How does a protein grip a surface where greasy side chains sit right beside charged ones? This site on calmodulin from Hexamita inflata mixes leucine, isoleucine and phenylalanine with aspartate and glutamate, and covering a charge without giving it a partner costs energy. The binder here is a nanobody, which reaches the site with its loops CDR1, CDR2 and CDR3.

Target sequence: MGGNASNKKEMDIIFKSFDYDKSGMIDRLEIAKYMKINYPKFPLQVVDLFIMLADKDGNGEIDKKEFADFYKVVQASVATEMDLINIVYTATSVSEGSENITNTRMVKVLKCFGIIVTKEQLKYKTFNKFQFLKEVEQFFE

Starting nanobody: QLQLVESGGGLVQAGGSMRLSCAASRNIAFYVTGWHRQAPGKQRELVAKISVFFTDYADSVKGRFTISRDNTKNTVYLQMNSLKVEDTAVYYCAARFSYSPSLYWGQGTQVTVSS

Computed backbone of the complex, before any changes:
């Protein structure tokens, strides 16, 4: 596991560079620009997914806490060279603070990748990691 | 079911270049995708694979072959430069969902390198 103190300091510097108006919020475009420059291989669809999961007001912005959570996902993904499904699972899990994913969140995940379903069409009300991976796989088989 | 269709194979002189394409019937963003080849009398071997953060190549093709992927077109490419007679083989596109042991295979395309 990477050093939390180092990641926190780096995250604080990054966040302050975006929060020039002192609102405490960062929008999608600012995050996407940062990622294209600093982590060009990181999939931008996951940025969109994380914002969709974290953005309770629907305004496309996230606060400092949520950005810190996102940054953890980025660091872990790069450090272990995660494939896309593991990045997606990690982002979803971190955003909610739970290893188990609700079918409400699964609907949002699938929608982000172009699959429109209702909760009633999913196998489980909650998905552990293995169940999450299997459910996503069957929609792309 | 995921289907993979290769194109671009054929006859080429040693030292030449050729580009293979693999069209996928579904979104391949979640897959590790790649190319394998099977020369006459030999076992099928990995040539190259590509995922989110890495590409990997067989030692015999490093520096000569380049794998790439366009997820918006669901297509995987293999650019083959400085071709050698030893590169003669049937080339197969392959895809694997990240945790799954099962590979999906294309039908193969023949690459023949003449001296």

Numbering runs sequentially along each chain, without an antibody scheme. All structures and binding effects described here are computed predictions, not measurements. Each round makes changes to the parent, the best nanobody so far.

Q: What does Phe53→Ala/Asp56→Asn/Tyr99→Trp do? In CDR2, Phe53 lies against target Lys41, Phe42, Ser77, Val78, Glu81, Met82 and Ile87, while Asp56 has no lasting contact. Tyr99 in CDR3 touches target Leu133.

A: The variant ranks far worse and has no reliable placement on the target. Losing the well-surrounded ring at 53 is a plausible cause, though the changes are not separated here.

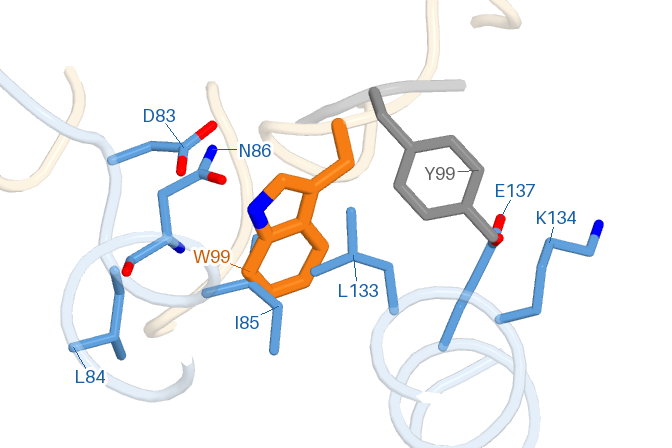
Tyr99→Trp overlaid on the parent's pose near target Leu133, Lys134 and Glu137, with the old side chain gray, the new one orange and target residues blue. Each close-up shows one of several predicted models, with close polar atoms joined by dashes; the description keeps to bonds found in a majority of the models.

Q: Phe30 in CDR1 nestles among target Leu84, Ile85, Phe113, Val136 and Phe140. How does Phe30→Ile fare?

A: It is predicted to diminish binding sharply, leaving the complex uncertain. Isoleucine is also hydrophobic, so this patch probably needs the reach or flat shape of the ring.

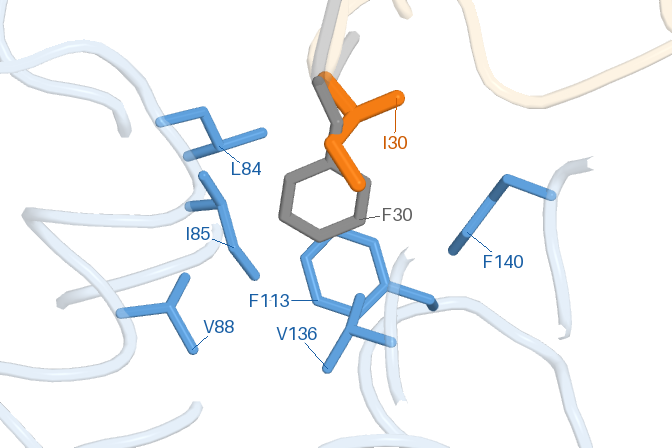
Phe30→Ile among target Leu84, Phe113, Val136 and Phe140.

Q: What about Phe30→Tyr/Phe53→Leu/Tyr99→Phe, which alters the rings touching target Phe113, Ile87 and Leu133, respectively?

A: It ranks far lower, with no dependable binding geometry. A hydroxyl buried at 30 or a smaller side chain at 53 could contribute. Changes that look conservative can still be costly together.

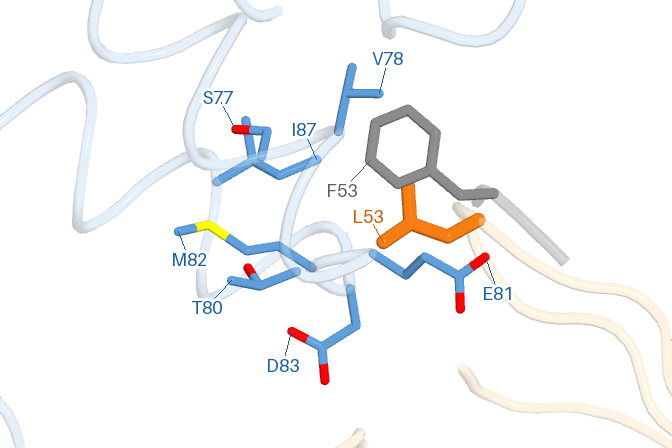
Phe53→Leu overlaid on the parent's pose near target Ser77, Val78 and Ile87.

Q: Binder Ala29 and Ser51 only graze target Leu84 and Asp83, respectively, while Ser98 hydrogen-bonds to that aspartate. What follows from Ala29→Trp/Ser51→Tyr/Ser98→Trp?

A: The result is far inferior by the score, and its placement is unclear. Three bulky rings in place of small side chains may crowd this stretch of the target.

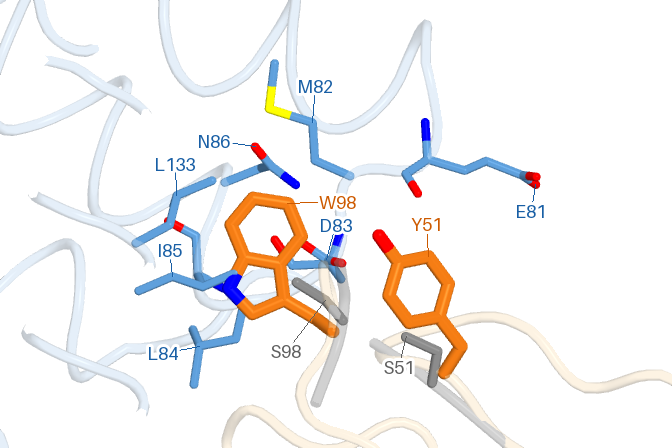
Ser98→Trp and Ser51→Tyr overlaid on the parent's pose around target Asp83, Leu84 and Ile85.

Q: How does Phe53→Gly do alone, removing the ring that lies by target Phe42, Val78 and Ile87?

A: It is predicted to be very harmful, and no convincing complex emerges. Glycine gives up the side-chain packing and makes the backbone more flexible, either of which could matter.

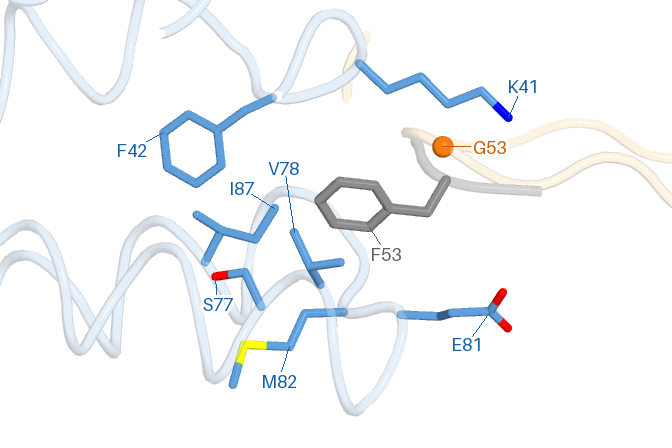
Phe53→Gly overlaid on the parent's pose beside target Phe42, Val78 and Ile87.

Q: Binder Arg26 touches target Glu141 and hydrogen-bonds to its backbone. Val52 rests on target Asp83, Leu84 and Ile87, the last shared with Phe53. What comes of Arg26→Gly/Val52→Met/Phe53→Arg?

A: This ranks much worse, without a trustworthy arrangement. Placing a charge in the partly hydrophobic surroundings of position 53 is one of several possible reasons.

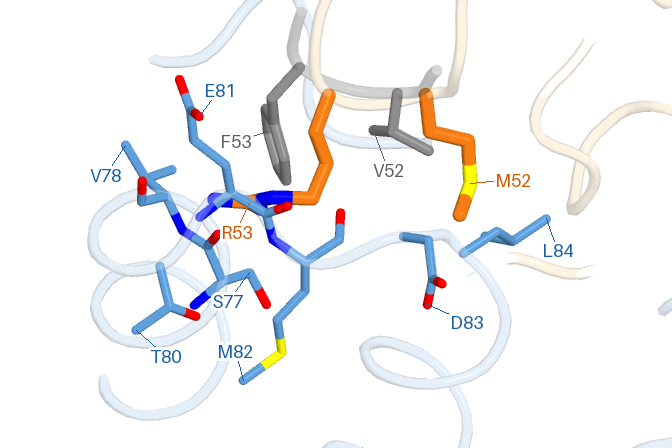
Phe53→Arg and Val52→Met overlaid on the parent's pose near target Val78, Glu81 and Leu84.

Q: And Arg26→Lys/Val52→Glu/Ser98→Leu, at positions contacting target Glu141, Leu84 and Asp83, respectively?

A: Predicted binding diminishes greatly, and the new contacts cannot be read reliably. Glutamate at 52 would sit near target Asp83, so repulsion may play a part.

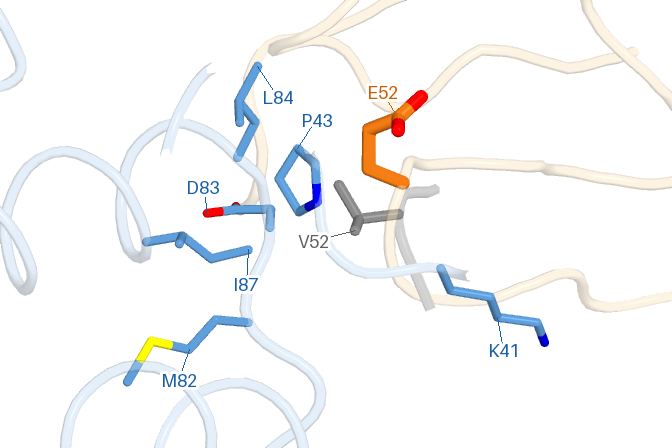
Val52→Glu overlaid on the parent's pose beside target Asp83, Leu84 and Ile87.

Q: What happens with Arg26→Tyr alone, replacing the residue that hydrogen-bonds to the backbone of target Glu141?

A: The design ranks far lower and has no clear docking position. Arginine may suit the acidic end of the target chain in a way that a neutral ring cannot.

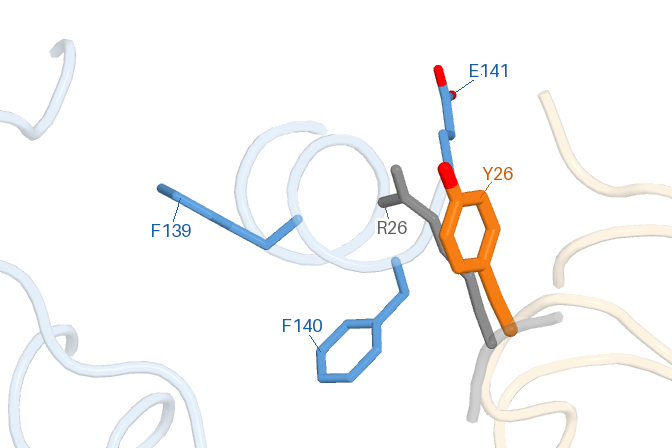
Arg26→Tyr near target Phe139, Phe140 and Glu141.

Q: Tyr31 in CDR1 hydrogen-bonds to the backbone of target Phe140. What is the effect of Tyr31→Arg?

A: It ranks better and becomes the parent. Arg31 lies against target Glu137 and forms salt bridges with Glu137 and Glu141, so charge pairing is the likely benefit.

The nanobody also shifts. Its Asn27 now touches target Glu141 and hydrogen-bonds to the backbone of Phe140, while its Arg26 loses the backbone bond. Binder Phe30 gains a backbone-to-backbone hydrogen bond with target Leu84 but leaves Phe113 and Val136.

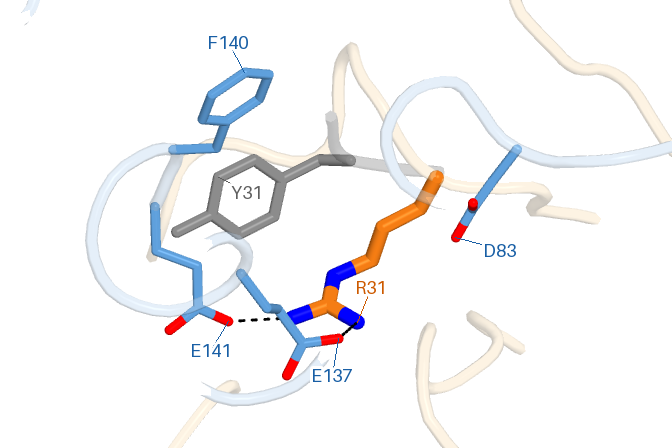
Tyr31→Arg with target Asp83, Glu137, Phe140 and Glu141.

Q: In this parent, Phe53 contacts target Lys41, Ser77, Val78 and Ile87. Where does Phe53→Leu land?

A: It ranks worse. Leucine reaches only target Phe42 and Ile87, and binder Ser98 loses a hydrogen bond to target Glu137. The smaller side chain seems to fill the space less well in this setting.

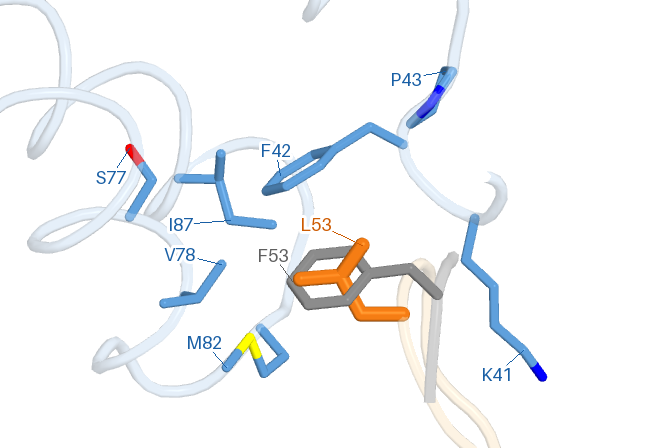
Phe53→Leu among target Lys41, Phe42, Val78 and Ile87.

Q: How does Ala29→Ile/Phe53→Leu/Tyr99→Thr compare? Ala29 has no persistent contact, Phe53 sits as just described, and Tyr99 leans on target Phe130, Leu133, Lys134 and Glu137.

A: The combination is predicted to boost binding, and all three changes join Arg31 in the parent. Ile29 reaches target Leu84, Phe113 and Phe140, and Leu53 meets target Lys41, Ser77, Glu81 and Ile87. Thr99 keeps the tyrosine's neighbors and hydrogen-bonds to target Glu137 through both backbone and side chain.

Binder Phe30 adds contact with target Val88, Phe113 and Val136 but loses its backbone bond, and binder Asn27 gives up its recent gains. Since Leu53 alone ranks worse, the extra hydrophobic packing or the bonds at 99 probably compensate, though neither is isolated.

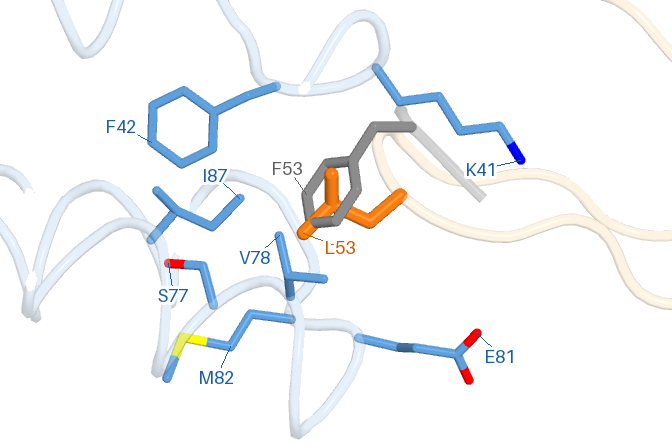
Phe53→Leu among target Lys41, Ser77, Glu81 and Ile87.

Q: Binder Phe54 touches target Glu81, Ser98 hydrogen-bonds to target Asp83 and Glu137, and Thr99 also bonds to Glu137. What does Phe54→Gly/Ser98→Ala/Thr99→Tyr bring?

A: It is far inferior by the score, with an unresolved interface. Losing the ring at 54 or the threonine's hydrogen bonding could be responsible.

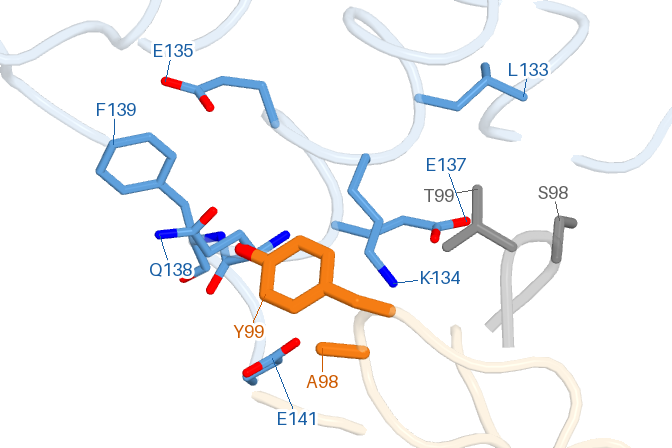
Thr99→Tyr and Ser98→Ala overlaid on the parent's pose near target Leu133, Lys134 and Glu137.

Q: What of Ile29→His/Phe30→Ile/Ser51→Asn? The first two share target Leu84, Phe113 and Phe140, while Ser51 brushes target Asp83 and Leu84.

A: The set is predicted to be very harmful and yields no credible complex. Phe30→Ile is costly alone in the starting design, and a polar histidine beside it may suit the greasy patch poorly too.

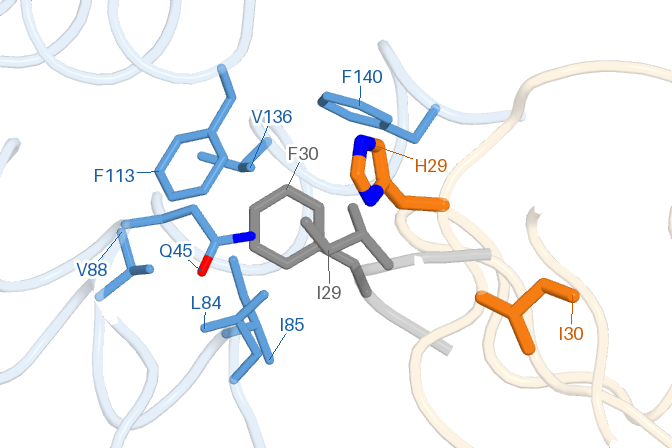
Phe30→Ile and Ile29→His overlaid on the parent's pose by target Leu84, Phe113 and Phe140.

Q: Ser98 bonds to target Asp83 through its hydroxyl and to Glu137 through its backbone. What does Ser98→Ala do by itself?

A: It is predicted to be harmless, ranking about the same, and the parent keeps serine. The Asp83 bond disappears, the backbone bond stays, and binder Leu53 picks up target Phe42. The hydroxyl appears dispensable, which points to positions 54 or 99 in the earlier combination containing this change.

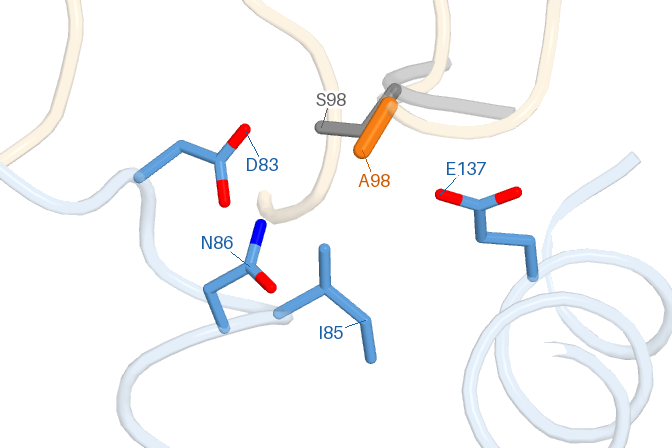
Ser98→Ala with target Asp83, Ile85, Asn86 and Glu137.

Q: Binder Arg26 now only skims target Glu141, Val52 meets target Asp83 and Leu84, and Phe97 covers target Glu137, Phe140 and Glu141. How does Arg26→Tyr/Val52→Asp/Phe97→His rank?

A: Far lower, with its position on the target in doubt. An acid facing target Asp83 is again a suspect, as is the less hydrophobic ring at 97.

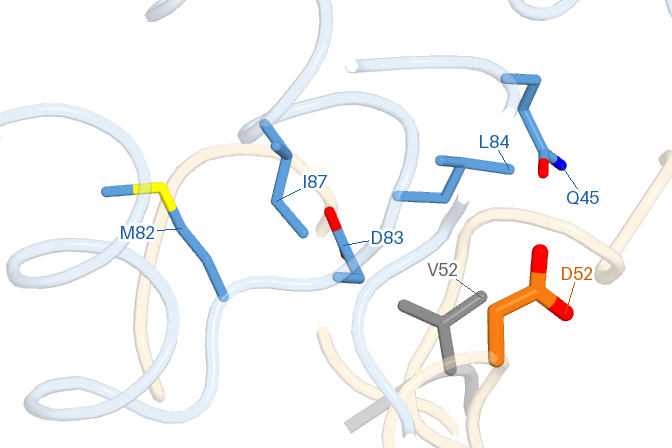
Val52→Asp beside target Asp83, Leu84 and Ile87.

Q: What does Phe97→Asn do to the design, replacing the CDR3 ring over target Glu137, Phe140 and Glu141?

A: It is predicted to diminish binding greatly, and the interface becomes uncertain. Despite the acids nearby, this position seems to need broad packing more than a small polar group.

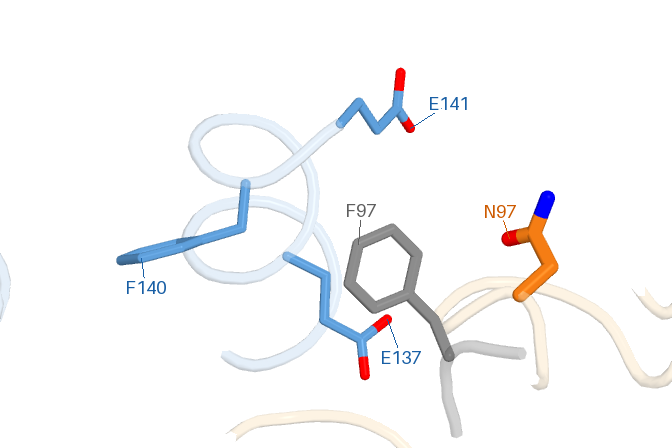
Phe97→Asn overlaid on the parent's pose near target Glu137, Phe140 and Glu141.

Q: Ser51 in CDR2 makes only glancing contact with target Asp83 and Leu84. What results from Ser51→Phe?

A: The variant ranks much worse and cannot be placed with assurance. Light contact need not mean spare room: the ring may collide with the target or distort its own loop.

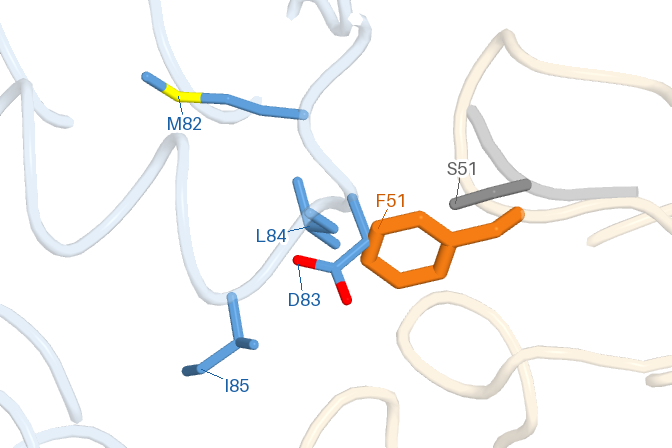
Ser51→Phe overlaid on the parent's pose by target Met82, Asp83 and Leu84.

Q: How does Phe30→Trp/Val52→Lys/Ser98→Lys fare? Phe30 occupies the hydrophobic patch around target Phe113, and Val52 and Ser98 both contact target Asp83.

A: It ranks far lower, with no well-defined complex. Tryptophan may be too large, and the long lysines may fit poorly despite the nearby acid, but no contacts are available to decide.

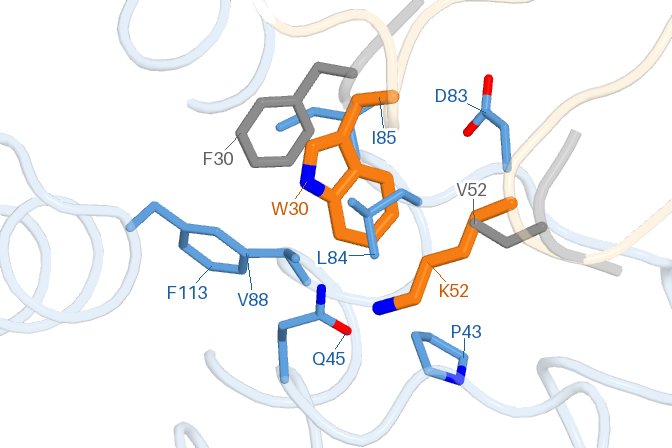
Phe30→Trp and Val52→Lys overlaid on the parent's pose near target Asp83, Leu84 and Phe113.

The best design overall carries Ala29→Ile/Tyr31→Arg/Phe53→Leu/Tyr99→Thr. It ranks far better than the start, and its interface is predicted with confidence.

Final nanobody: QLQLVESGGGLVQAGGSMRLSCAASRNIIFRVTGWHRQAPGKQRELVAKISVLFTDYADSVKGRFTISRDNTKNTVYLQMNSLKVEDTAVYYCAARFSTSPSLYWGQGTQVTVSS

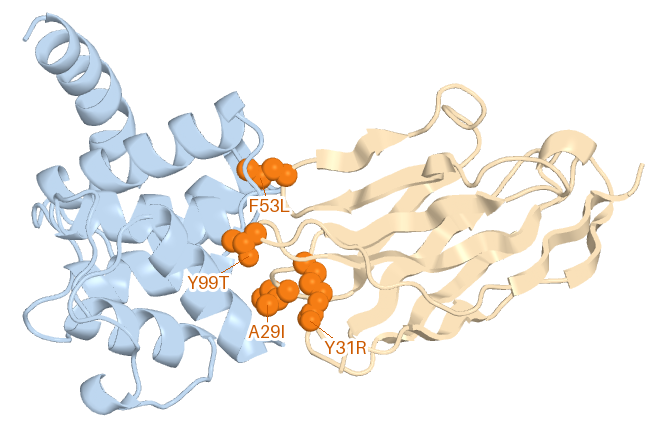
The final complex, with the target pale blue, the binder pale orange and the changed side chains as orange spheres.

The predictions favor hydrophobic CDR1 side chains against target Leu84, Phe113 and Phe140. Binder Phe30 is central, with every variant replacing it ranking far lower, and Ile29 adds contact beside it. They also favor Phe97 in CDR3 and a sizeable hydrophobic residue at 53, where leucine is carried forward only alongside other changes.

Near target Glu137 and Glu141, the predictions favor positive charge and hydrogen-bond donors. Binder Arg31 helps on its own, although the final model shows it bonding to the backbone of target Phe140 in place of the earlier salt bridges. Thr99 bonds to target Glu137, while position 98 accepts serine or alanine.

They disfavor stripping the side chain from 53, putting a small polar residue at 97, or adding bulk at 51. Charge at 52 also looks best avoided, though that evidence comes only from combined changes.